The binder covers a helical surface of the DnaK suppressor protein-like N-terminal domain-containing protein from Gammaproteobacteria, where hydrophobic side chains lie among glutamates and arginines. The binder is a nanobody, and both chains are numbered sequentially, not by an antibody scheme.

Target: MDQDLEERRRSLEQRRDELSERLQRIKMDYGRGLERDLEEQALQLENAEVLHEISRVTAEELATIEAAIRRIEEAMGRQKPVRRS

Starting design: QVQLVESGGGSVQAGGSLRLSCAASGYTDSDGAMAWFRQAPGKGDERVAVIIPGSDYTNYADSVKGRFTISQDNAKNTVYLQMNSLKPEDTALYYCASYDFDPDHTLEFNWGQGTQVTVSS

Computed backbone of the complex, before any changes:
């Protein structure tokens, strides 16, 4: 049981880190457009709407994953009784 | 890299229908977006439709609303454009584009070579 929860937590932590990196990359590239494809820069005004929607979906998933990690950490005894020694 | 291959173009008379397909190969991520663009002779590019599979988001250019429908097969990273009630002004090179995250989680924009649609009166 604890090993199963630990594996699930690690998988969620990996996905969290991926989504966080995605949001950071979109933020860094947002004002520059997609510079690697210069022929496509004429389309950049239309692309801003798409980047905004991708960012919103990514942020919603990230919040869900962070909540799931907190629930797993609580179940794994991160709220152990404080010991006085 | 992502490669995009369009198919389904051709010639049709006004009022007719065509269905375009765009198959993506290489690294693709269902969390991104797919779109259809067109370029008519002597005009700039126009995004005609976009779909974001991670949400219920779709959007269409005003010129095609009610006539064109974008859809996607997530299992195959394939996007479709159903074009109904075609008009001569819909004549253009149609190409698809993808907004995909690569393994480094950078959002990449890619586009295909396109498929020609010709609508005659």
């Amino acid at each position: 049981m604890d090993q199963d929860l630990e594996e699930r937590r690690r998988s969620l932590e990996q996905r969290r880190d991926e989504l966080s990196e995605r949001l950071q990359r979109i933020k860094m590239d947002y004002g520059r457009g997609l510079e690697r494809d210069l022929e496509e820069q004429a389309l950049q005004l239309e692309n801003a709407e798409v980047l905004h929607e991708i960012s919103r979906v990514t942020a919603e998933e990230l919040a869900t994953i962070e909540a799931a990690i907190r629930r797993i950490e609580e179940a794994m005894g991160r709220q152990k009784p404080v010991r006085r020694s | 890299q992502v490669q995009l291959v369009e198919s389904g173009g051709g010639s049709v008379q006004a009022g007719g229908s065509l269905r375009l397909s765009c198959a993506a190969s290489g690294y693709t991520d269902s969390d991104g977006a797919m779109a259809w663009f067109r370029q008519a002779p002597g005009k700039g590019d126009e995004r005609v439709a976009v779909i974001i599979p991670g949400s219920d988001y779709t959007n269409y250019a005003d010129s095609v609303k009610g006539r064109f429908t974008i859809s996607q097969d997530n299992a195959k990273n394939t996007v479709y454009l159903q074009m109904n009630s075609l008009k001569p002004e819909d004549t253009a090179l149609y190409y698809c584009a993808s907004y995909d995250f690569d393994p480094d989680h950078t959002l990449e924009f890619n586009w295909g070579q396109g498929t020609q649609v010709t609508v005659s009166s």

Every structure and outcome here reflects how a predictive model sees the interface, and none comes from an experiment. Each candidate modifies the current lead, initially the starting design. Mutations always refer to the binder.

## Candidate 1

Problem: What do Y99→F and E108→W do in CDR3?

Solution: They are predicted to be harmful. Binder Y99 touches target L34 and V50 and hydrogen-bonds to target N47, while binder E108 has no steady partner. The variant cannot be placed reliably, perhaps because of the missing hydroxyl or the added tryptophan bulk.

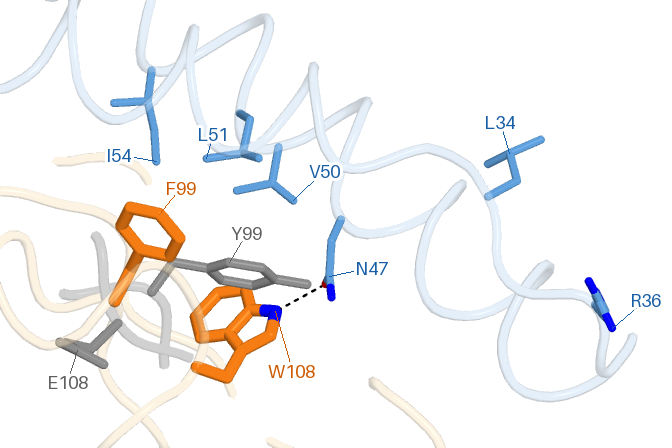
Y99→F and E108→W, with old side chains gray, new ones orange, and target residues including L34, N47 and V50 blue. These views use one predicted model apiece and draw its polar contacts as dashes; the text follows the consensus of the predictions, so the two can differ.

## Candidate 2

Problem: How do F101→L and F109→D in CDR3 fare?

Solution: They bring a predicted loss. Binder F101 rests against target R22, I26 and I54, and binder F109 against target L34. With both rings gone, the binding mode becomes uncertain, plausibly through reduced hydrophobic contact.

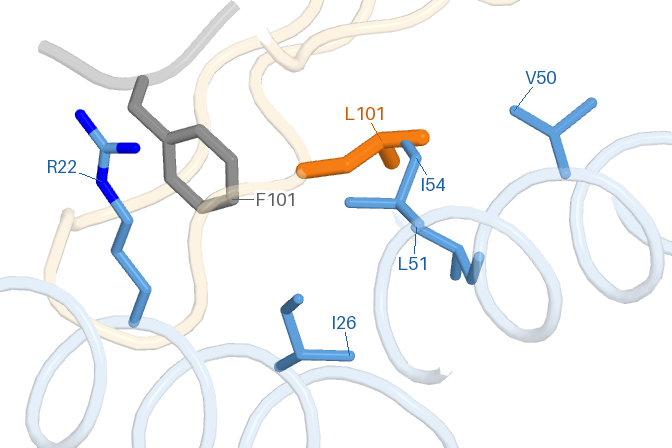
F101→L, overlaid on the earlier pose, near target R22, I26 and I54.

## Candidate 3

Problem: What follows from G54→E in CDR2 with F109→L in CDR3?

Solution: The pair is predicted to be deleterious. Binder G54 grazes target V57, so glutamate may crowd that spot, while leucine may replace the ring against target L34 poorly. No dependable structure emerges to distinguish these explanations.

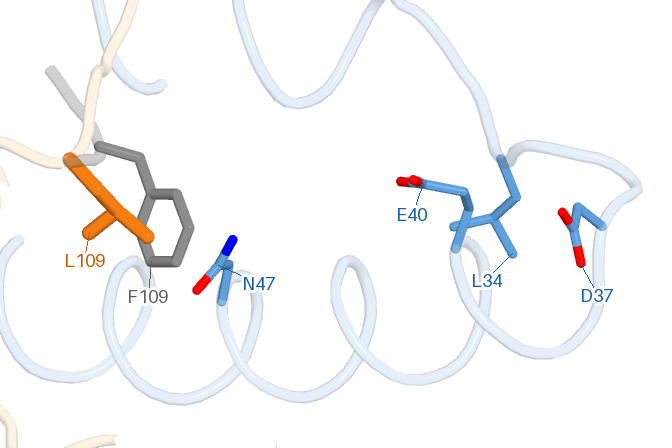
F109→L with target L34, D37, E40 and N47.

## Candidate 4

Problem: What does Y57→S do in CDR2?

Solution: It is predicted to be beneficial and gives the new lead. Tyrosine lies against target E49 and E53, hydrogen-bonding to the former; serine instead bonds to target R56. In the binder's framework, F37 gains contact with target E46 and R47 with target V50. Binder R47 and N59 each lose a hydrogen bond, and binder L107 leaves target L51. The smaller side chain may let the nanobody settle differently.

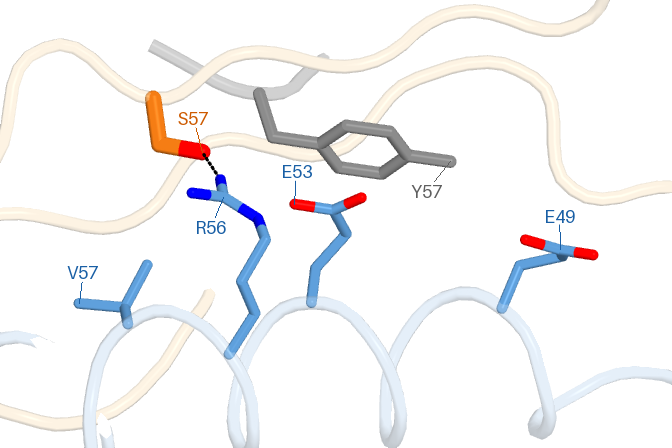
Y57→S with target E49, E53 and R56.

## Candidate 5

Problem: How does F109→M in CDR3 affect the current lead?

Solution: It is predicted to be harmful. Binder F109 now only brushes target N47, yet methionine leaves the nanobody's placement in doubt. The contacts do not explain this result.

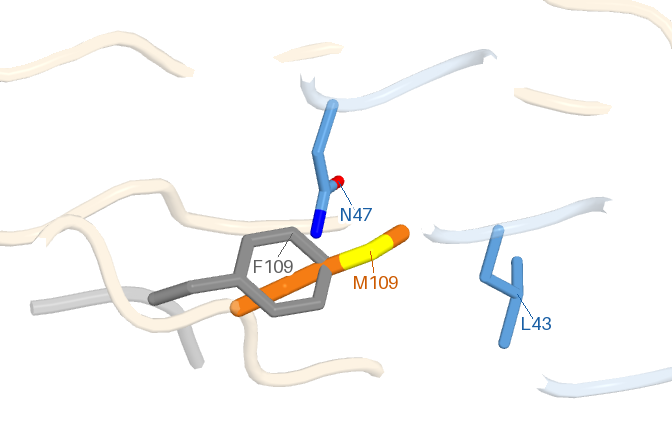
F109→M with target L43 and N47.

## Candidate 6

Problem: What happens with S55→D in CDR2 plus F101→W, H105→N and T106→R in CDR3?

Solution: This is a predicted gain, and all four carry forward. Binder W101 keeps target R22, I26 and I54 as partners, perhaps covering them more fully. Binder N105 gives up histidine's contact with target E18 but hydrogen-bonds to target E21 as well as R22.

Binder R106 lies along target R25 despite their like charges, where threonine only grazes it. Binder position 55 loses its faint contact with target V57, and binder S57 its bond to target R56. No single mutation can take the credit.

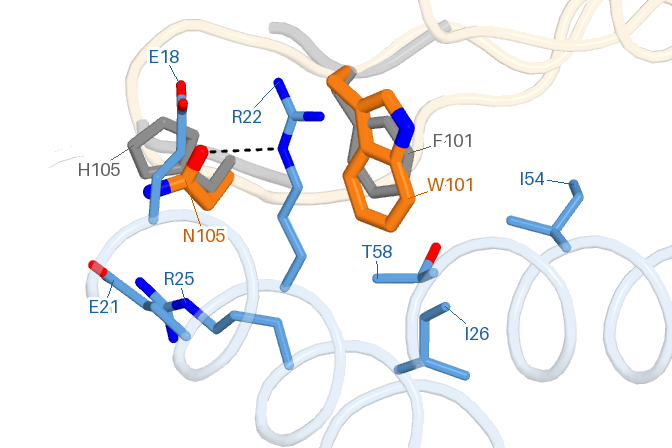
H105→N and F101→W with target E21, R22, I26 and I54.

## Candidate 7

Problem: What about V50→L, I52→F and D55→S in CDR2, with W101→N in CDR3?

Solution: The predicted loss is large, with no trustworthy complex. In the current lead, binder V50 meets target V50, binder I52 meets target E53, I54 and V57, and binder D55 has no steady partner. Larger CDR2 residues may crowd the helix, while asparagine probably cannot replace tryptophan's broad hydrophobic face.

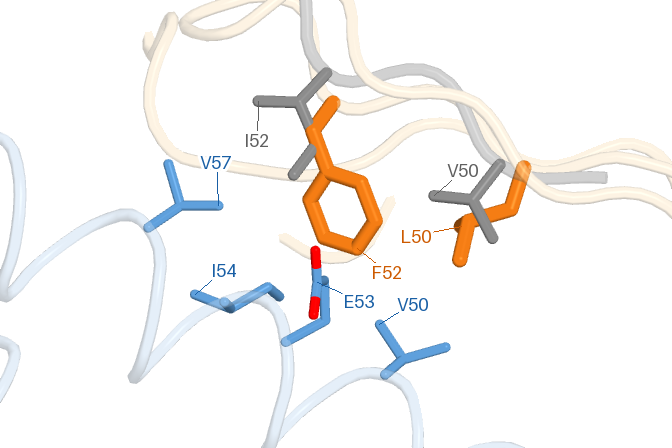
I52→F and V50→L with target V50, E53, I54 and V57.

## Candidate 8

Problem: What does R106→H do in CDR3?

Solution: It is predicted to be neutral, so the current lead keeps arginine. Histidine still touches target R25, avoids the like-charge pairing and hydrogen-bonds to target D29, but binder F109 loses target L51. These changes may cancel out.

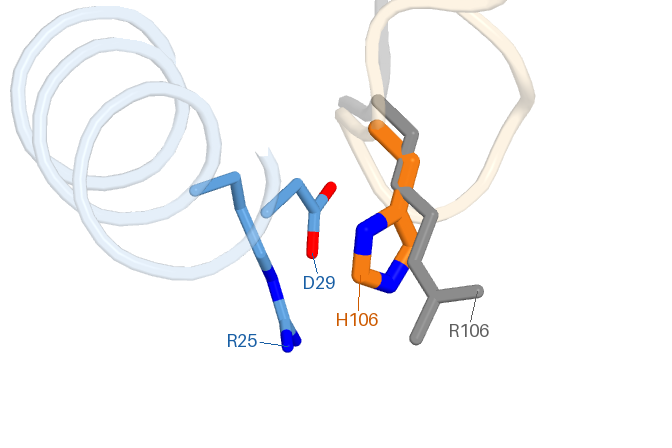
R106→H with target R25 and D29.

## Candidate 9

Problem: How do A33→P in CDR1 and W101→Q in CDR3 fare?

Solution: They are predicted to be strongly deleterious. Both original residues touch target I54, and the variant has no well-defined placement. Proline may distort CDR1, and polar glutamine may suit target I26 and I54 poorly.

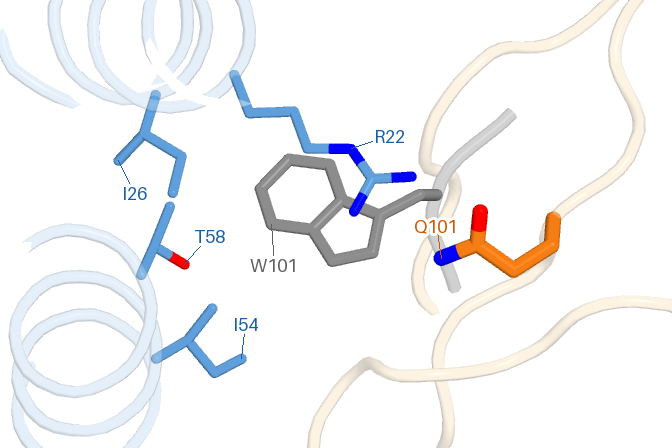
W101→Q, overlaid on the earlier pose, near target R22, I26 and I54.

## Candidate 10

Problem: What is the effect of N105→G in CDR3?

Solution: It is a predicted loss. Asparagine touches and hydrogen-bonds to target E21 and R22, whereas glycine merely skims target R25. A regained contact between binder D31 and target R22 apparently cannot compensate.

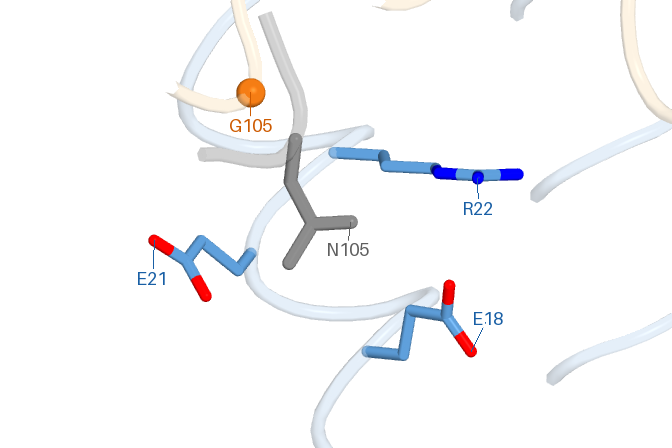
N105→G with target E18, E21 and R22.

## Candidate 11

Problem: What follows from N59→D in CDR2 and R106→G in CDR3?

Solution: They are predicted to be very harmful, leaving the complex uncertain. Binder N59 lightly touches target E53, which could repel aspartate. Glycine removes the side chain lying against target R25 and may also loosen the loop.

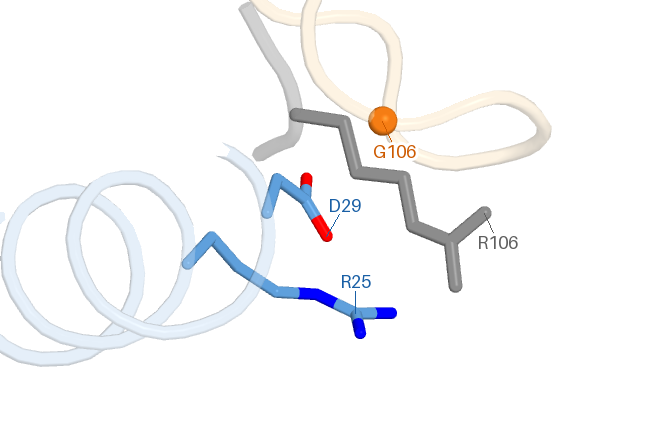
R106→G, overlaid on the earlier pose, near target R25 and D29.

## Candidate 12

Problem: What happens with D31→I in CDR1 plus D104→G, N105→G and F109→L in CDR3?

Solution: A large predicted loss follows, without a reliable structure. The mutations remove binder D31's salt bridges to target R15 and R22, binder N105's hydrogen bonds, and the ring now touching target Y30, N47 and L51. Binder D104 makes only faint contacts, but adjacent glycines may make CDR3 too flexible. Only N105→G has been tried alone, and its loss is smaller.

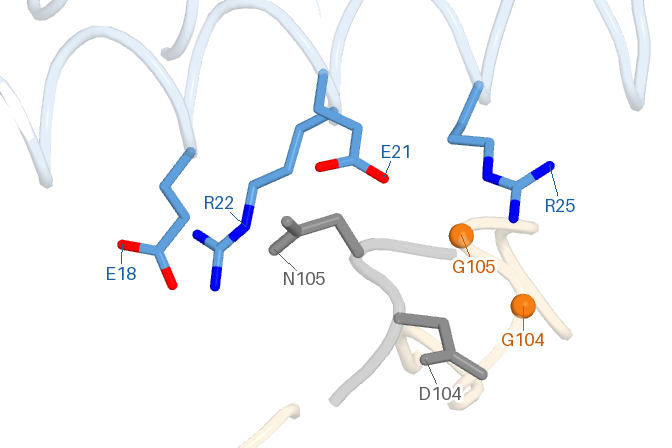
N105→G and D104→G, overlaid on the earlier pose, near target E21, R22 and R25.

## Candidate 13

Problem: How does D55→S in CDR2 combine with R106→A, L107→A and F109→R in CDR3?

Solution: The set is predicted to be highly deleterious, and its placement is unresolved. Binder D55 has no steady contact to lose, but the alanines shorten side chains touching target R25 and I54. Arginine may also be unwelcome near target Y30 and L51.

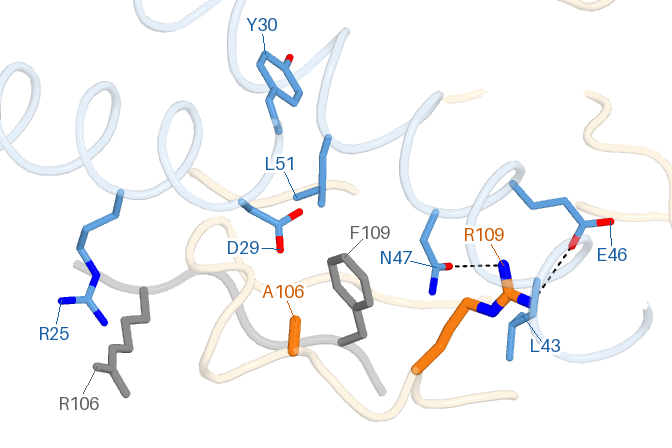
F109→R and R106→A with target R25, Y30, N47 and L51.

## Candidate 14

Problem: What does N105→E do in CDR3?

Solution: It is predicted to be harmful. Glutamate trades asparagine's hydrogen bonds for a salt bridge to target R22, but also approaches target E18, and binder F109 loses target L51. This patch of mixed charge seems to prefer a neutral amide that both donates and accepts hydrogen bonds.

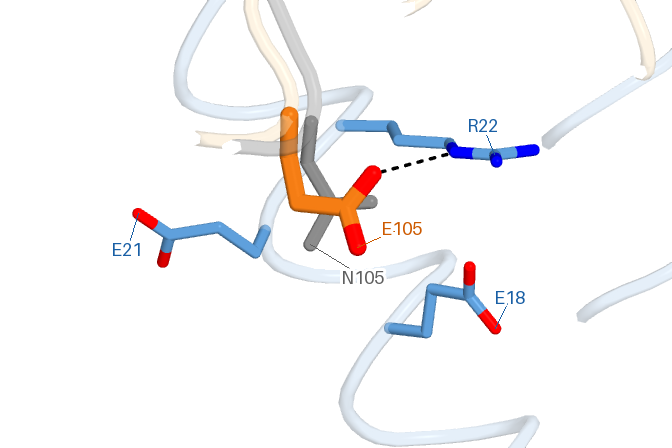
N105→E with target E18, E21 and R22.

## Candidate 15

Problem: How does Y99→R in CDR3 fare?

Solution: It brings a large predicted loss, and no clear binding mode remains. In the current lead, tyrosine hydrogen-bonds to target N47 and covers target V50 and I54. Arginine probably puts a charge where a flat, largely nonpolar side chain fits better.

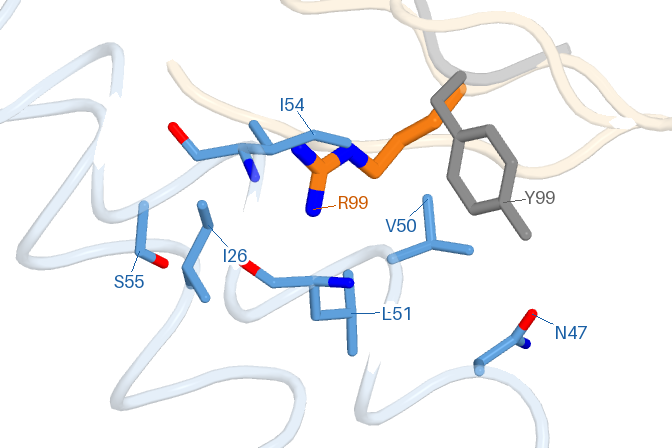
Y99→R, overlaid on the earlier pose, near target N47, V50 and I54.

## Candidate 16

Problem: What results from G32→A in CDR1 with F109→M in CDR3?

Solution: The pair is predicted to be very helpful and gives the new lead. Alanine reaches target I54, where glycine has no steady contact. Methionine keeps target Y30 but releases target N47 and L51. Binder F37 and D45 gain contact with target L43, and F37 also with target N47, while binder D31 and R47 lose their salt bridges.

Since F109→M alone is a predicted loss in candidate 5, alanine may drive the gain. However, the surrounding loop has changed since then, so neither mutation is isolated.

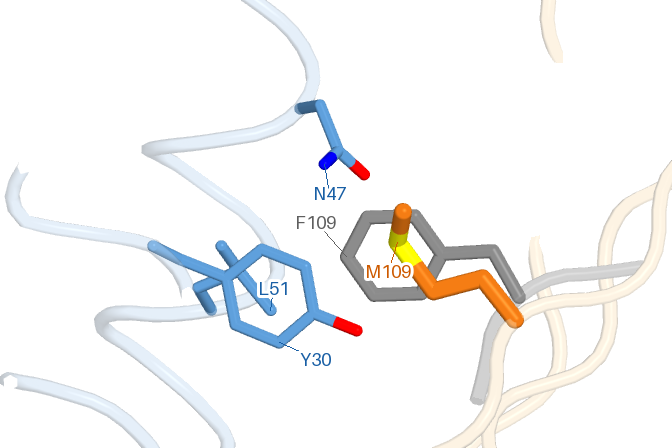
F109→M with target Y30, N47 and L51.

## The final design

Candidate 16 is the best overall, a large predicted gain over the start with a confidently modelled interface. It carries G32→A, S55→D, Y57→S, F101→W, H105→N, T106→R and F109→M.

Final sequence: QVQLVESGGGSVQAGGSLRLSCAASGYTDSDAAMAWFRQAPGKGDERVAVIIPGDDSTNYADSVKGRFTISQDNAKNTVYLQMNSLKPEDTALYYCASYDWDPDNRLEMNWGQGTQVTVSS

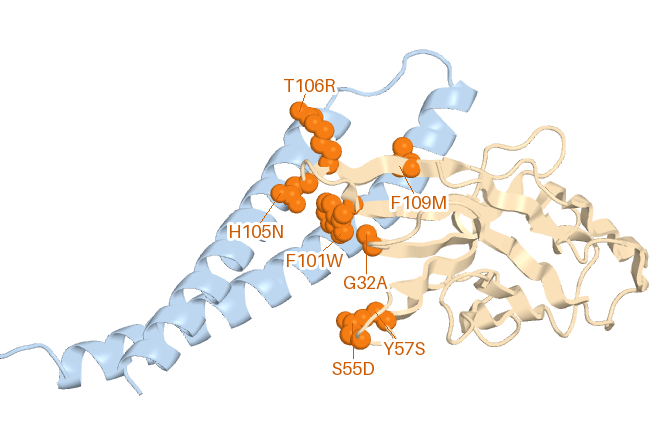
The final complex, with the target pale blue, the binder pale orange and side chains differing from the start as orange spheres.

## What this target wants

The predictions favor nonpolar cover for target I26, V50 and I54, provided by the binder's aromatic Y99 and W101, small A32 and A33, and aliphatic V50 and L107. Binder I52 and F37 extend that cover along the helix. At the edges, they favor serine over tyrosine at binder position 57, a neutral hydrogen-bonding residue at 105, and arginine or histidine at 106.

They disfavor arginine at binder position 99, glycine or glutamate at 105, and combinations that remove the ring at 101 or strip several CDR3 side chains. Methionine at 109 is favored only alongside other mutations. Overall, close packing and matched hydrogen bonds appear to matter more than accumulating salt bridges.